The target is the thioredoxin domain of Saccharomyces cerevisiae OST6, a dolichyl-diphosphooligosaccharide--protein glycosyltransferase subunit.

Target, whose residues carry no prefix: QLKDDTGVITVTADNYPLLSRGVPGYFNILYITMRGTNSNGMSCQLCHDFEKTYHAVADVIRSQAPQSLNLFFTVDVNEVPQLVKDLKLQNVPHLVVYPPAESNKQSQFEWKTSPFYQYSLVPENAEN

Starting antibody Fv, with heavy (H:) and light (L:) chains each numbered sequentially: VH: QITLKESGPTLVKPTQTLTLTCTVSGFSLKFWAVHWIRQPPGKALEWLGVILNDDKKRYNAAFMSRLTITKDNSKNQVVLTMNNMDPVDTATYYCARSMKLSFVFPYWGQGTLVTVSS VL: DIQMTQSPSSLSASVGDRVTITCKASQDIDEKLAWYQQKPGKAPKLLIYDADDRATGVPDRFSGSGYGTDFTFTISSLQPEDIATYFCQQYDSTPLTFGQGTKLEIK

Backbone model:
């Protein structure tokens, strides 16, 4: 229902309170992007290109591993500033990965407080 | 490793123009903003301005009439130009890189002393 | 422009003491406040941002709190290497503005 044609779910300010409770039996994978400019005037030149790659990966997993327990989300920091505060993010583009919660902790799972892996996708060096 | 280094130190006479070059390494000016900040002896830091990743600029209004910040992405250089220097402009000048989403400074140059004296 | 007022302007304490420094903004800046350490002849070092988040590699004894206009910086157990000037910075709006600093000395 919330998924686009590649299976990626768009997080909005309206659905964030519900989605941020997460899906504890799944890998919850968040691509954090910035569309346009923020209040300081900063823009994200690489966000569109990495988002294309992200959608391609999600589409491949959906078509080639349909029984895998992965959910793919995108979040625009300009649309959902509460997520930026909750996860304490200072860079874009950014990838956040929540592994499936253990069965005894699934009722306690949520994005704000659950352990996750994170990866900043901004090259520190231009040669990347 | 991310580094920034200001040119100098510099002695400038009153009314002359100051030019400082910040040379950066370990990151690309195409993706990050660089600011100029100065510290008069024994006084608080003063923010001068920023050049953004897309070359747009913001200047502190107190200095706007005599301040220009430019950059050359291919040379990894950010240049501060300040006209009509006065002895009150004597300070240590820093370039600094902010975080992507917030103008807070995890990376600073070592600073360069600019003395304005006859 | 947003004015940042620090207190005290100087402070003397013993190793092991808890040290508290305050910073007041002239208008609401939410959590957009950072704390820096500066030793003589050196560039500032970022310790705390977003009022209470430690920067990478900063020891646990350094902490911050506050929201809106009133902010506190704390060193829980003062160490000899903590001799420095400490100051706050707001980044809610440009021009970015800094407190005048608190010079910390060890008895």
């Amino acid at each position: 229902q919330l998924k686009d044609d590649t299976g990626v779910i768009t997080v909005t300010a309206d659905n964030y309170p519900l989605l941020s409770r997460g899906v504890p039996g799944y890998f919850n994978i968040l691509y954090i992007t910035m569309r346009g400019t923020n209040s300081n005037g900063m823009s994200c030149q690489l966000c569109h290109d990495f988002e294309k790659t992200y959608h391609a990966v999600a589409d491949v997993i959906r078509s080639q591993a349909p029984q895998s327990l992965n959910l793919f989300f995108t979040v625009d920091v300009n649309e959902v500033p509460q997520l930026v505060k909750d996860l304490k993010l200072q860079n874009v583009p950014h990838l956040v990965v929540y592994p499936p919660a253990e069965s005894n902790k699934q009722s306690q799972f949520e994005w704000k407080t659950s352990p996750f892996y994170q990866y900043s996708l901004v090259p520190e060096n231009a040669e990347n | 490793q991310i580094t920034l280094k200001e040119s100098g130190p510099t002695l400038v006479k009153p009314t002359q123009t100051l030019t400082l070059t910040c040379t950066v390494s370990g990151f690309s000016l195409k993706f990050w903003a660089v600011h100029w900040i100065r510290q008069p002896p024994g006084k608080a830091l003063e923010w001068l301005g920023v050049i953004l990743n897309d070359d747009k600029k913001r200047y502190n209004a107190a200095f706007m009439s005599r301040l220009t910040i430019t950059k050359d992405n291919s040379k990894n250089q950010v240049v501060l130009t300040m006209n009509n220097m006065d002895p009150v402009d004597t300070a240590t000048y820093y370039c600094a890189r902010s975080m992507k989403l917030s103008f807070v400074f995890p990376y600073w140059g070592q600073g360069t002393l600019v003395t304005v004296s006859s | 422009d947003i004015q940042m007022t620090q207190s005290p302007s100087s402070l003397s304490a013993s190793v092991g003491d808890r040290v508290t420094i305050t910073c007041k903004a002239s208008q609401d800046i939410d959590e957009k406040l950072a704390w820096y350490q500066q030793k003589p002849g050196k560039a500032p070092k970022l310790l705390i941002y977003d009022a209470d988040d430690r920067a990478t590699g900063v020891p646990d004894r350094f902490s911050g709190s506050g929201y809106g206009t009133d902010f506190t910086f704390t060193i829980s157990s003062l160490q000899p290497e903590d001799i420095a000037t400490y100051f706050c910075q707001q980044y809610d709006s440009t021009p970015l503005t800094f407190g005048q600093g608190t010079k910390l000395e060890i008895k």

All structures and outcomes here are computed predictions, untested by experiment.

## Round 1

Consider H:F31N, H:K100Q and L:K32E. Do they raise, lower or preserve binding?

They raise predicted binding, and this design becomes the parent for further mutations. H:Lys100 only rests against Asn91, whereas H:Gln100 hydrogen-bonds to Gln90 and Asn91 through its backbone and to Val92's backbone through its side chain. This may outweigh the packing lost with H:Phe31, though no mutation is isolated. L:32 makes no lasting contact either way.

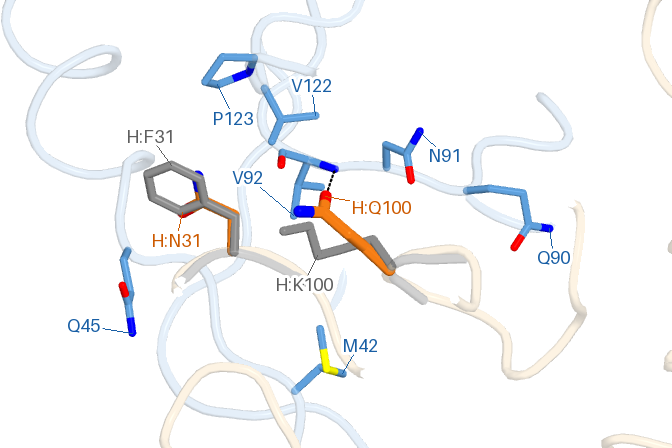
H:K100Q and H:F31N, with old side chains gray, new ones orange and target residues, including Gln90, Asn91 and Pro123, blue. Each close-up shows one of several predicted models, with close polar atoms joined by dashes; the text goes by what most predictions agree on, which may be fewer bonds.

## Round 2

H:L101H with H:F103H would impair recognition of the target. True?

True, predicted recognition is far worse. In the parent, H:Leu101 nestles against Met34 and Gln90 through Val92, while H:Phe103 meets Asn40. Polar histidines may suit these surfaces poorly, but the mutant cannot be placed reliably, so its contacts are unknown.

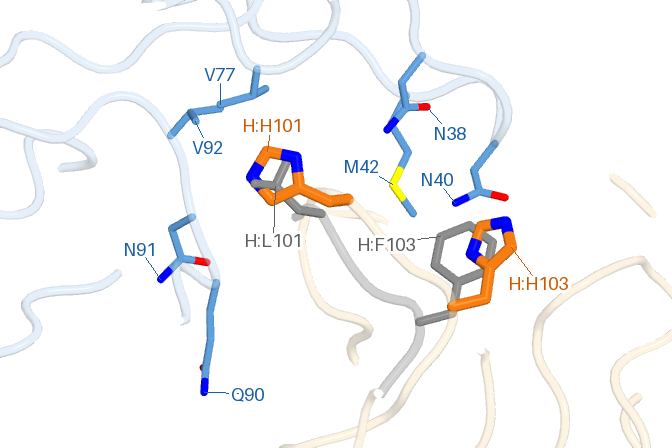
H:L101H and H:F103H with target Asn40, Gln90 and Val92.

## Round 3

Does the antibody bind better with H:M99N?

Yes, slightly better in the prediction, and the mutation is kept. Methionine simply lies against Gln90. Asparagine holds that contact and adds a hydrogen bond, plausibly because one amide complements another. H:Gln100 also gains a backbone hydrogen bond to Asn38.

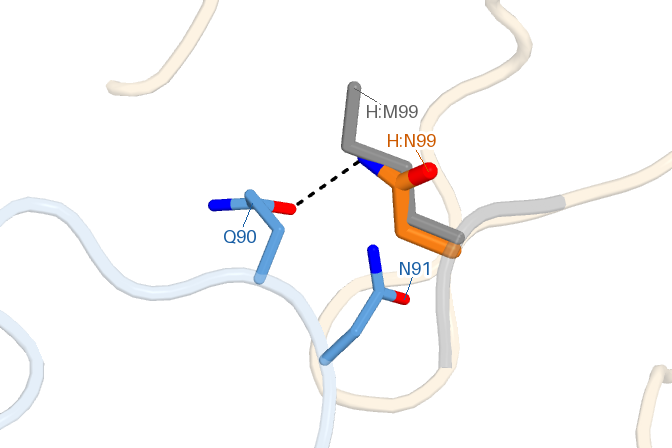
H:M99N with target Gln90 and Asn91.

## Round 4

Is the combination of H:N31Y, H:N53D and H:S102G positive, negative or null for affinity?

Negative, the model suggests. H:Asp53 adds a hydrogen bond to Ser43, but H:Tyr31 only grazes the target, and glycine removes H:Ser102's bond to Gln90. Losing that hydroxyl and loosening the loop may be the cost.

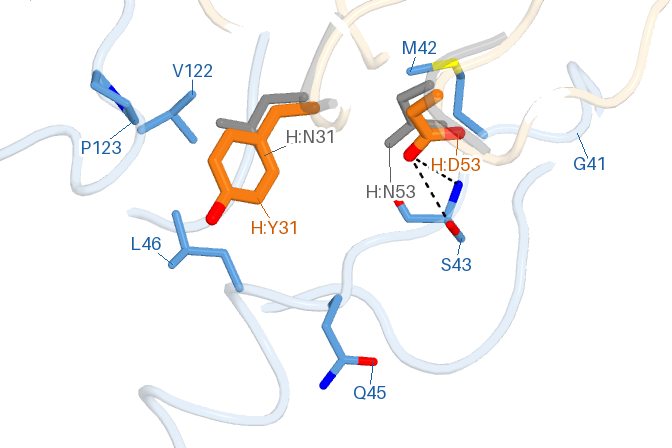
H:N53D and H:N31Y with target Met42, Ser43 and Leu46.

## Round 5

Does H:D54K with H:Q100F favour binding or disfavour it?

The pair disfavours predicted binding. H:Phe100 gains packing with Met34, Cys44 and Val92, but the hydrogen bonds to Val92 and Asn38 disappear. H:54 reverses charge while remaining at the fringe. Either mutation could be responsible.

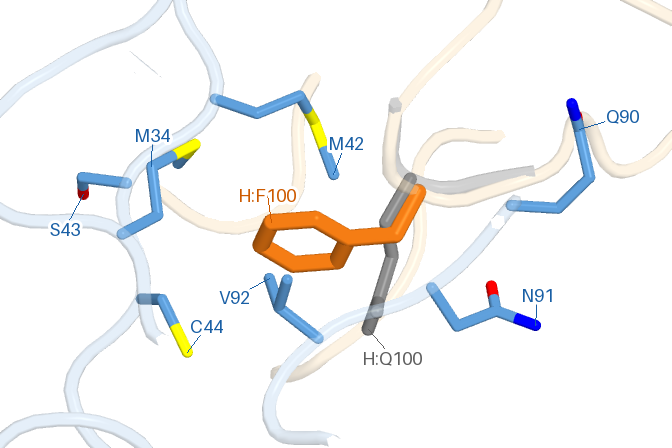
H:Q100F with target Met34, Cys44 and Val92.

## Round 6

Consider L:E32Y. Does it raise, lower or preserve binding?

It preserves modelled binding, so the parent stands. Glutamate has no stable target partner and tyrosine merely brushes Lys85, suggesting that neither contributes much directly.

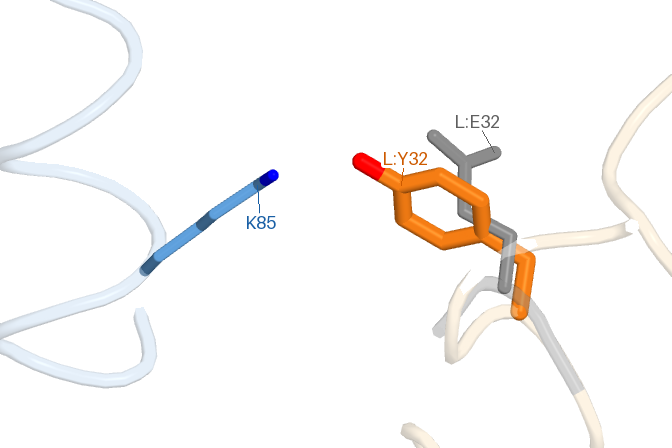
L:E32Y with target Lys85.

## Round 7

H:L52I would impair recognition. True?

Not true; predicted recognition stays steady, and the parent keeps leucine. Isoleucine gives up Gly41 but still presses against Met42, which may be the hydrophobic contact that matters.

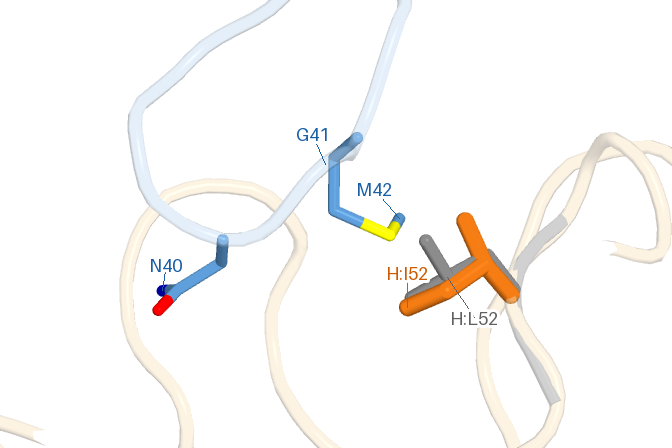
H:L52I with target Gly41 and Met42.

## Round 8

Does the antibody bind better with H:Q100Y?

No, it is predicted to bind worse. Tyrosine reaches Met34 and Cys44 and hydrogen-bonds to Ser43's backbone, yet forfeits the bonds to Val92 and Asn38, while H:Leu101 loses Met34. The new bond may not repay the cost of accommodating a hydroxyl-bearing ring.

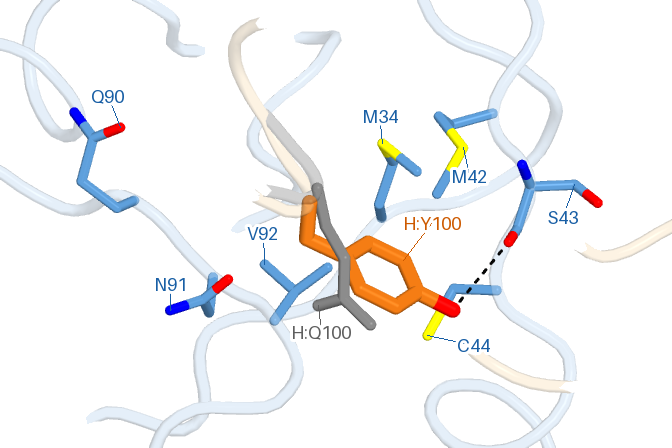
H:Q100Y with target Met34, Ser43 and Val92.

## Round 9

How would you rate H:N99M with H:Q100F for affinity: positive, negative or null?

Negative, by prediction. H:Met99 cannot keep asparagine's hydrogen bond to Gln90, and H:Phe100 again trades polar bonds for packing. H:Arg58 also lets go of Ser39 and Asn40. Together these losses may exceed what the ring supplies.

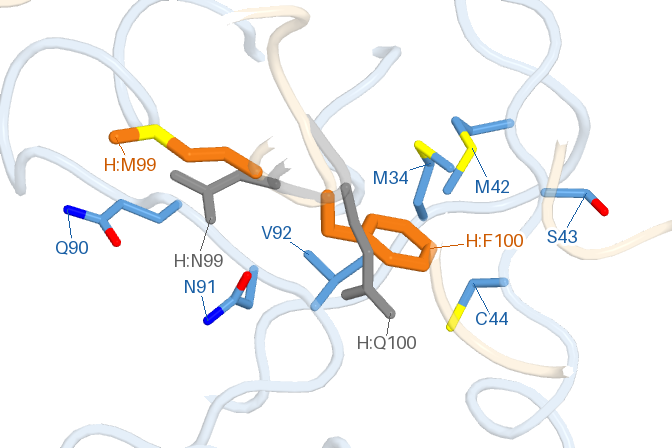
H:Q100F and H:N99M with target Met42, Gln90 and Val92.

## Round 10

Does H:Q100F alone favour binding or disfavour it?

Neither, it seems from the model, and glutamine stays. Packing against Met34, Cys44 and Val92 apparently offsets the lost hydrogen bonds. The setbacks in rounds 5 and 9 therefore probably involve H:D54K and H:N99M, and tyrosine's may stem from its hydroxyl.

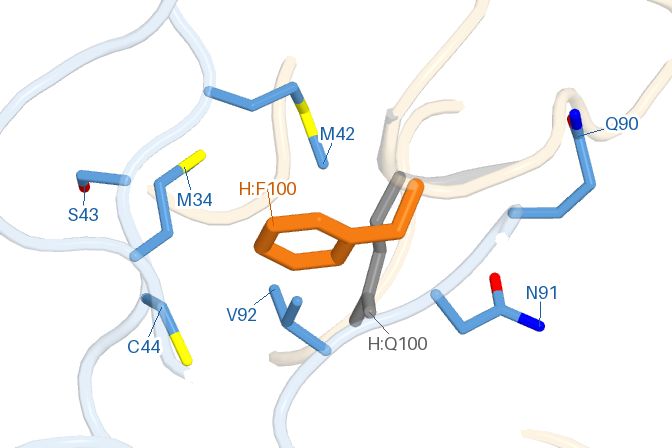
H:Q100F with target Met34, Cys44 and Val92.

## Round 11

Consider L:D53T. Does it raise, lower or preserve binding?

It preserves computed binding and is not adopted. Threonine replaces aspartate's salt bridge to Lys88 with a hydrogen bond and still sits against the lysine, so a negative charge here appears dispensable.

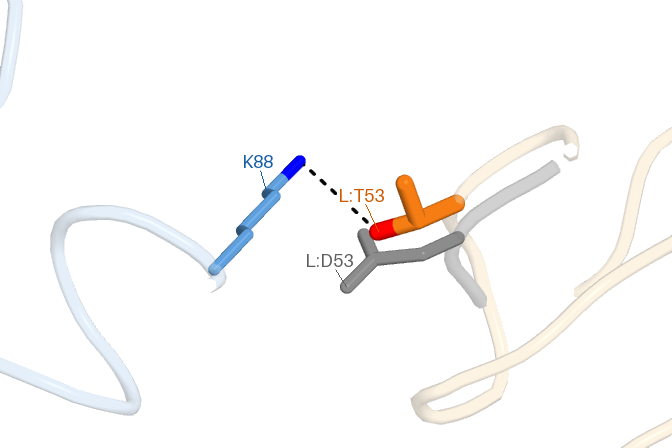
L:D53T with target Lys88.

## Round 12

Together, H:L52Q, H:N53M and L:D50L would impair recognition. True?

True, recognition is expected to suffer. H:Gln52 gains hydrogen bonds to the backbone of Asn40 through Met42, and L:Leu50 meets Lys88. However, H:Met53 loses the bond to Ser43, H:Ala33 leaves Met42 and H:Gln100 releases Asn38. The new contacts may come at the expense of better ones.

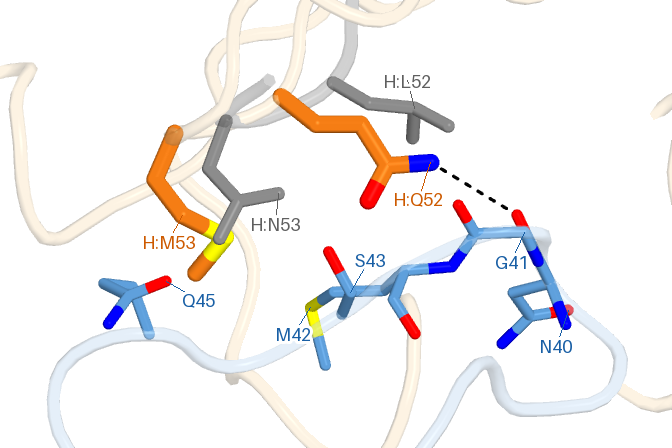
H:L52Q and H:N53M with target Asn40 through Ser43.

## Round 13

Does the antibody bind better with H:G26Y and L:D53W?

Yes, slightly better as modelled, and both join the parent. H:Tyr26 loses glycine's backbone bonds to Asn125 and Ala126 and only skims Glu124. L:Trp53 lies against Lys88 without the former salt bridge, but L:Asp52 now pairs with Lys88, L:Asp30 pairs with Lys85, and H:Leu101 reaches Val77. These indirect gains may explain the result, though neither mutation can be credited alone.

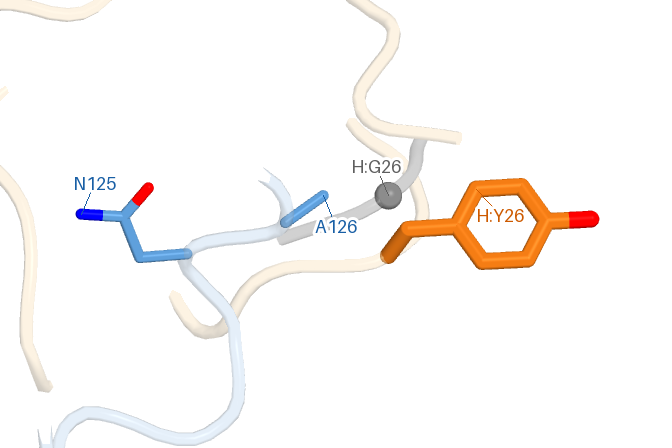
H:G26Y with target Asn125 and Ala126.

## Round 14

Are H:N99Y, H:S102Y and L:E31W together positive, negative or null for affinity?

Negative, according to the model. H:Tyr102 gains contact with Val84 and Leu89, and L:Trp31 with Lys85, but H:99, H:100 and H:102 all lose their hydrogen bonds to Gln90. The added bulk probably disrupts that polar network.

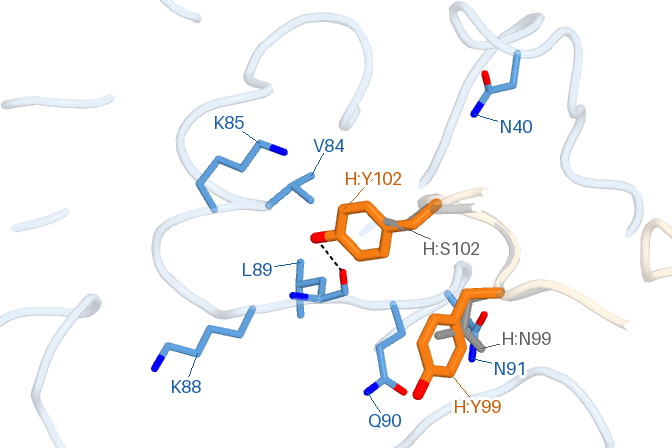
H:S102Y and H:N99Y with target Val84, Leu89 and Gln90.

## Round 15

Does H:N99M alone favour binding or disfavour it?

It disfavours predicted binding. Methionine still touches Gln90 but drops the hydrogen bond, and H:Gln100 loses its bond to Asn38. This mirrors round 3 and supports a small amide here.

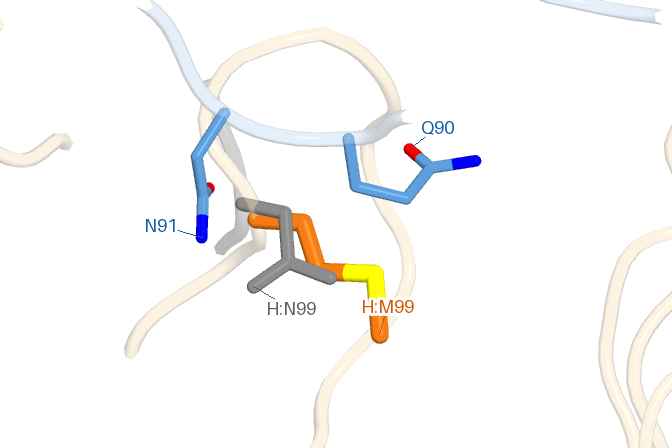
H:N99M with target Gln90 and Asn91.

## Round 16

Consider H:R97H with L:W53Y. Do they raise, lower or preserve binding?

They lower predicted binding. H:His97 loses arginine's marginal contact with Glu124, while L:Tyr53 rests against Lys88 as tryptophan does. These small differences do not explain the decline.

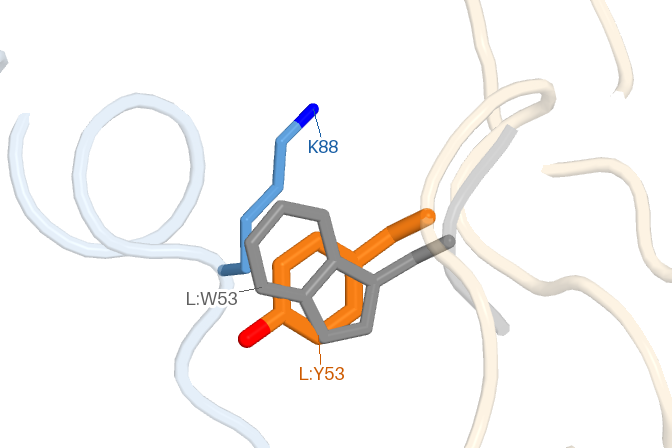
L:W53Y with target Lys88.

## What the predictions favour

The best design comes from round 13 and is predicted to bind far better than the start. It carries H:G26Y, H:F31N, H:M99N, H:K100Q, L:K32E and L:D53W.

Its sequence: VH: QITLKESGPTLVKPTQTLTLTCTVSYFSLKNWAVHWIRQPPGKALEWLGVILNDDKKRYNAAFMSRLTITKDNSKNQVVLTMNNMDPVDTATYYCARSNQLSFVFPYWGQGTLVTVSS VL: DIQMTQSPSSLSASVGDRVTITCKASQDIDEELAWYQQKPGKAPKLLIYDADWRATGVPDRFSGSGYGTDFTFTISSLQPEDIATYFCQQYDSTPLTFGQGTKLEIK

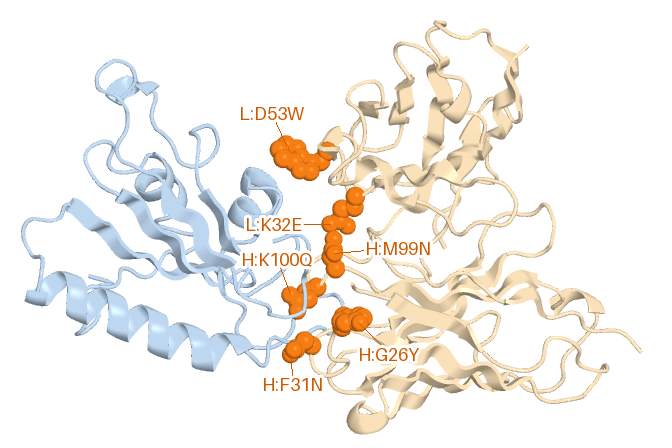
The final complex, with the target pale blue, the binder pale orange and side chains that differ from the start as orange spheres.

The predictions favour a third heavy-chain loop that hydrogen-bonds along Gln90 through Val92. Asparagine beats methionine at H:99, and glutamine or phenylalanine serves better than tyrosine at H:100. Hydrophobic H:Leu101, small polar H:Ser102 and aromatic H:Phe103 seem worth keeping, although the evidence comes only from combined mutations.

Around this core, the modelled interface suits leucine or isoleucine at H:52 against Met42, and probably a polar H:53 that bonds to Ser43. On the light chain, L:53 accepts aspartate or threonine, while the best design places tryptophan against Lys88, with nearby aspartates pairing with Lys85 and Lys88.

The predictions argue against crowding Gln90 with tyrosines, giving up its hydrogen bonds and, most strongly, putting histidines at both H:101 and H:103.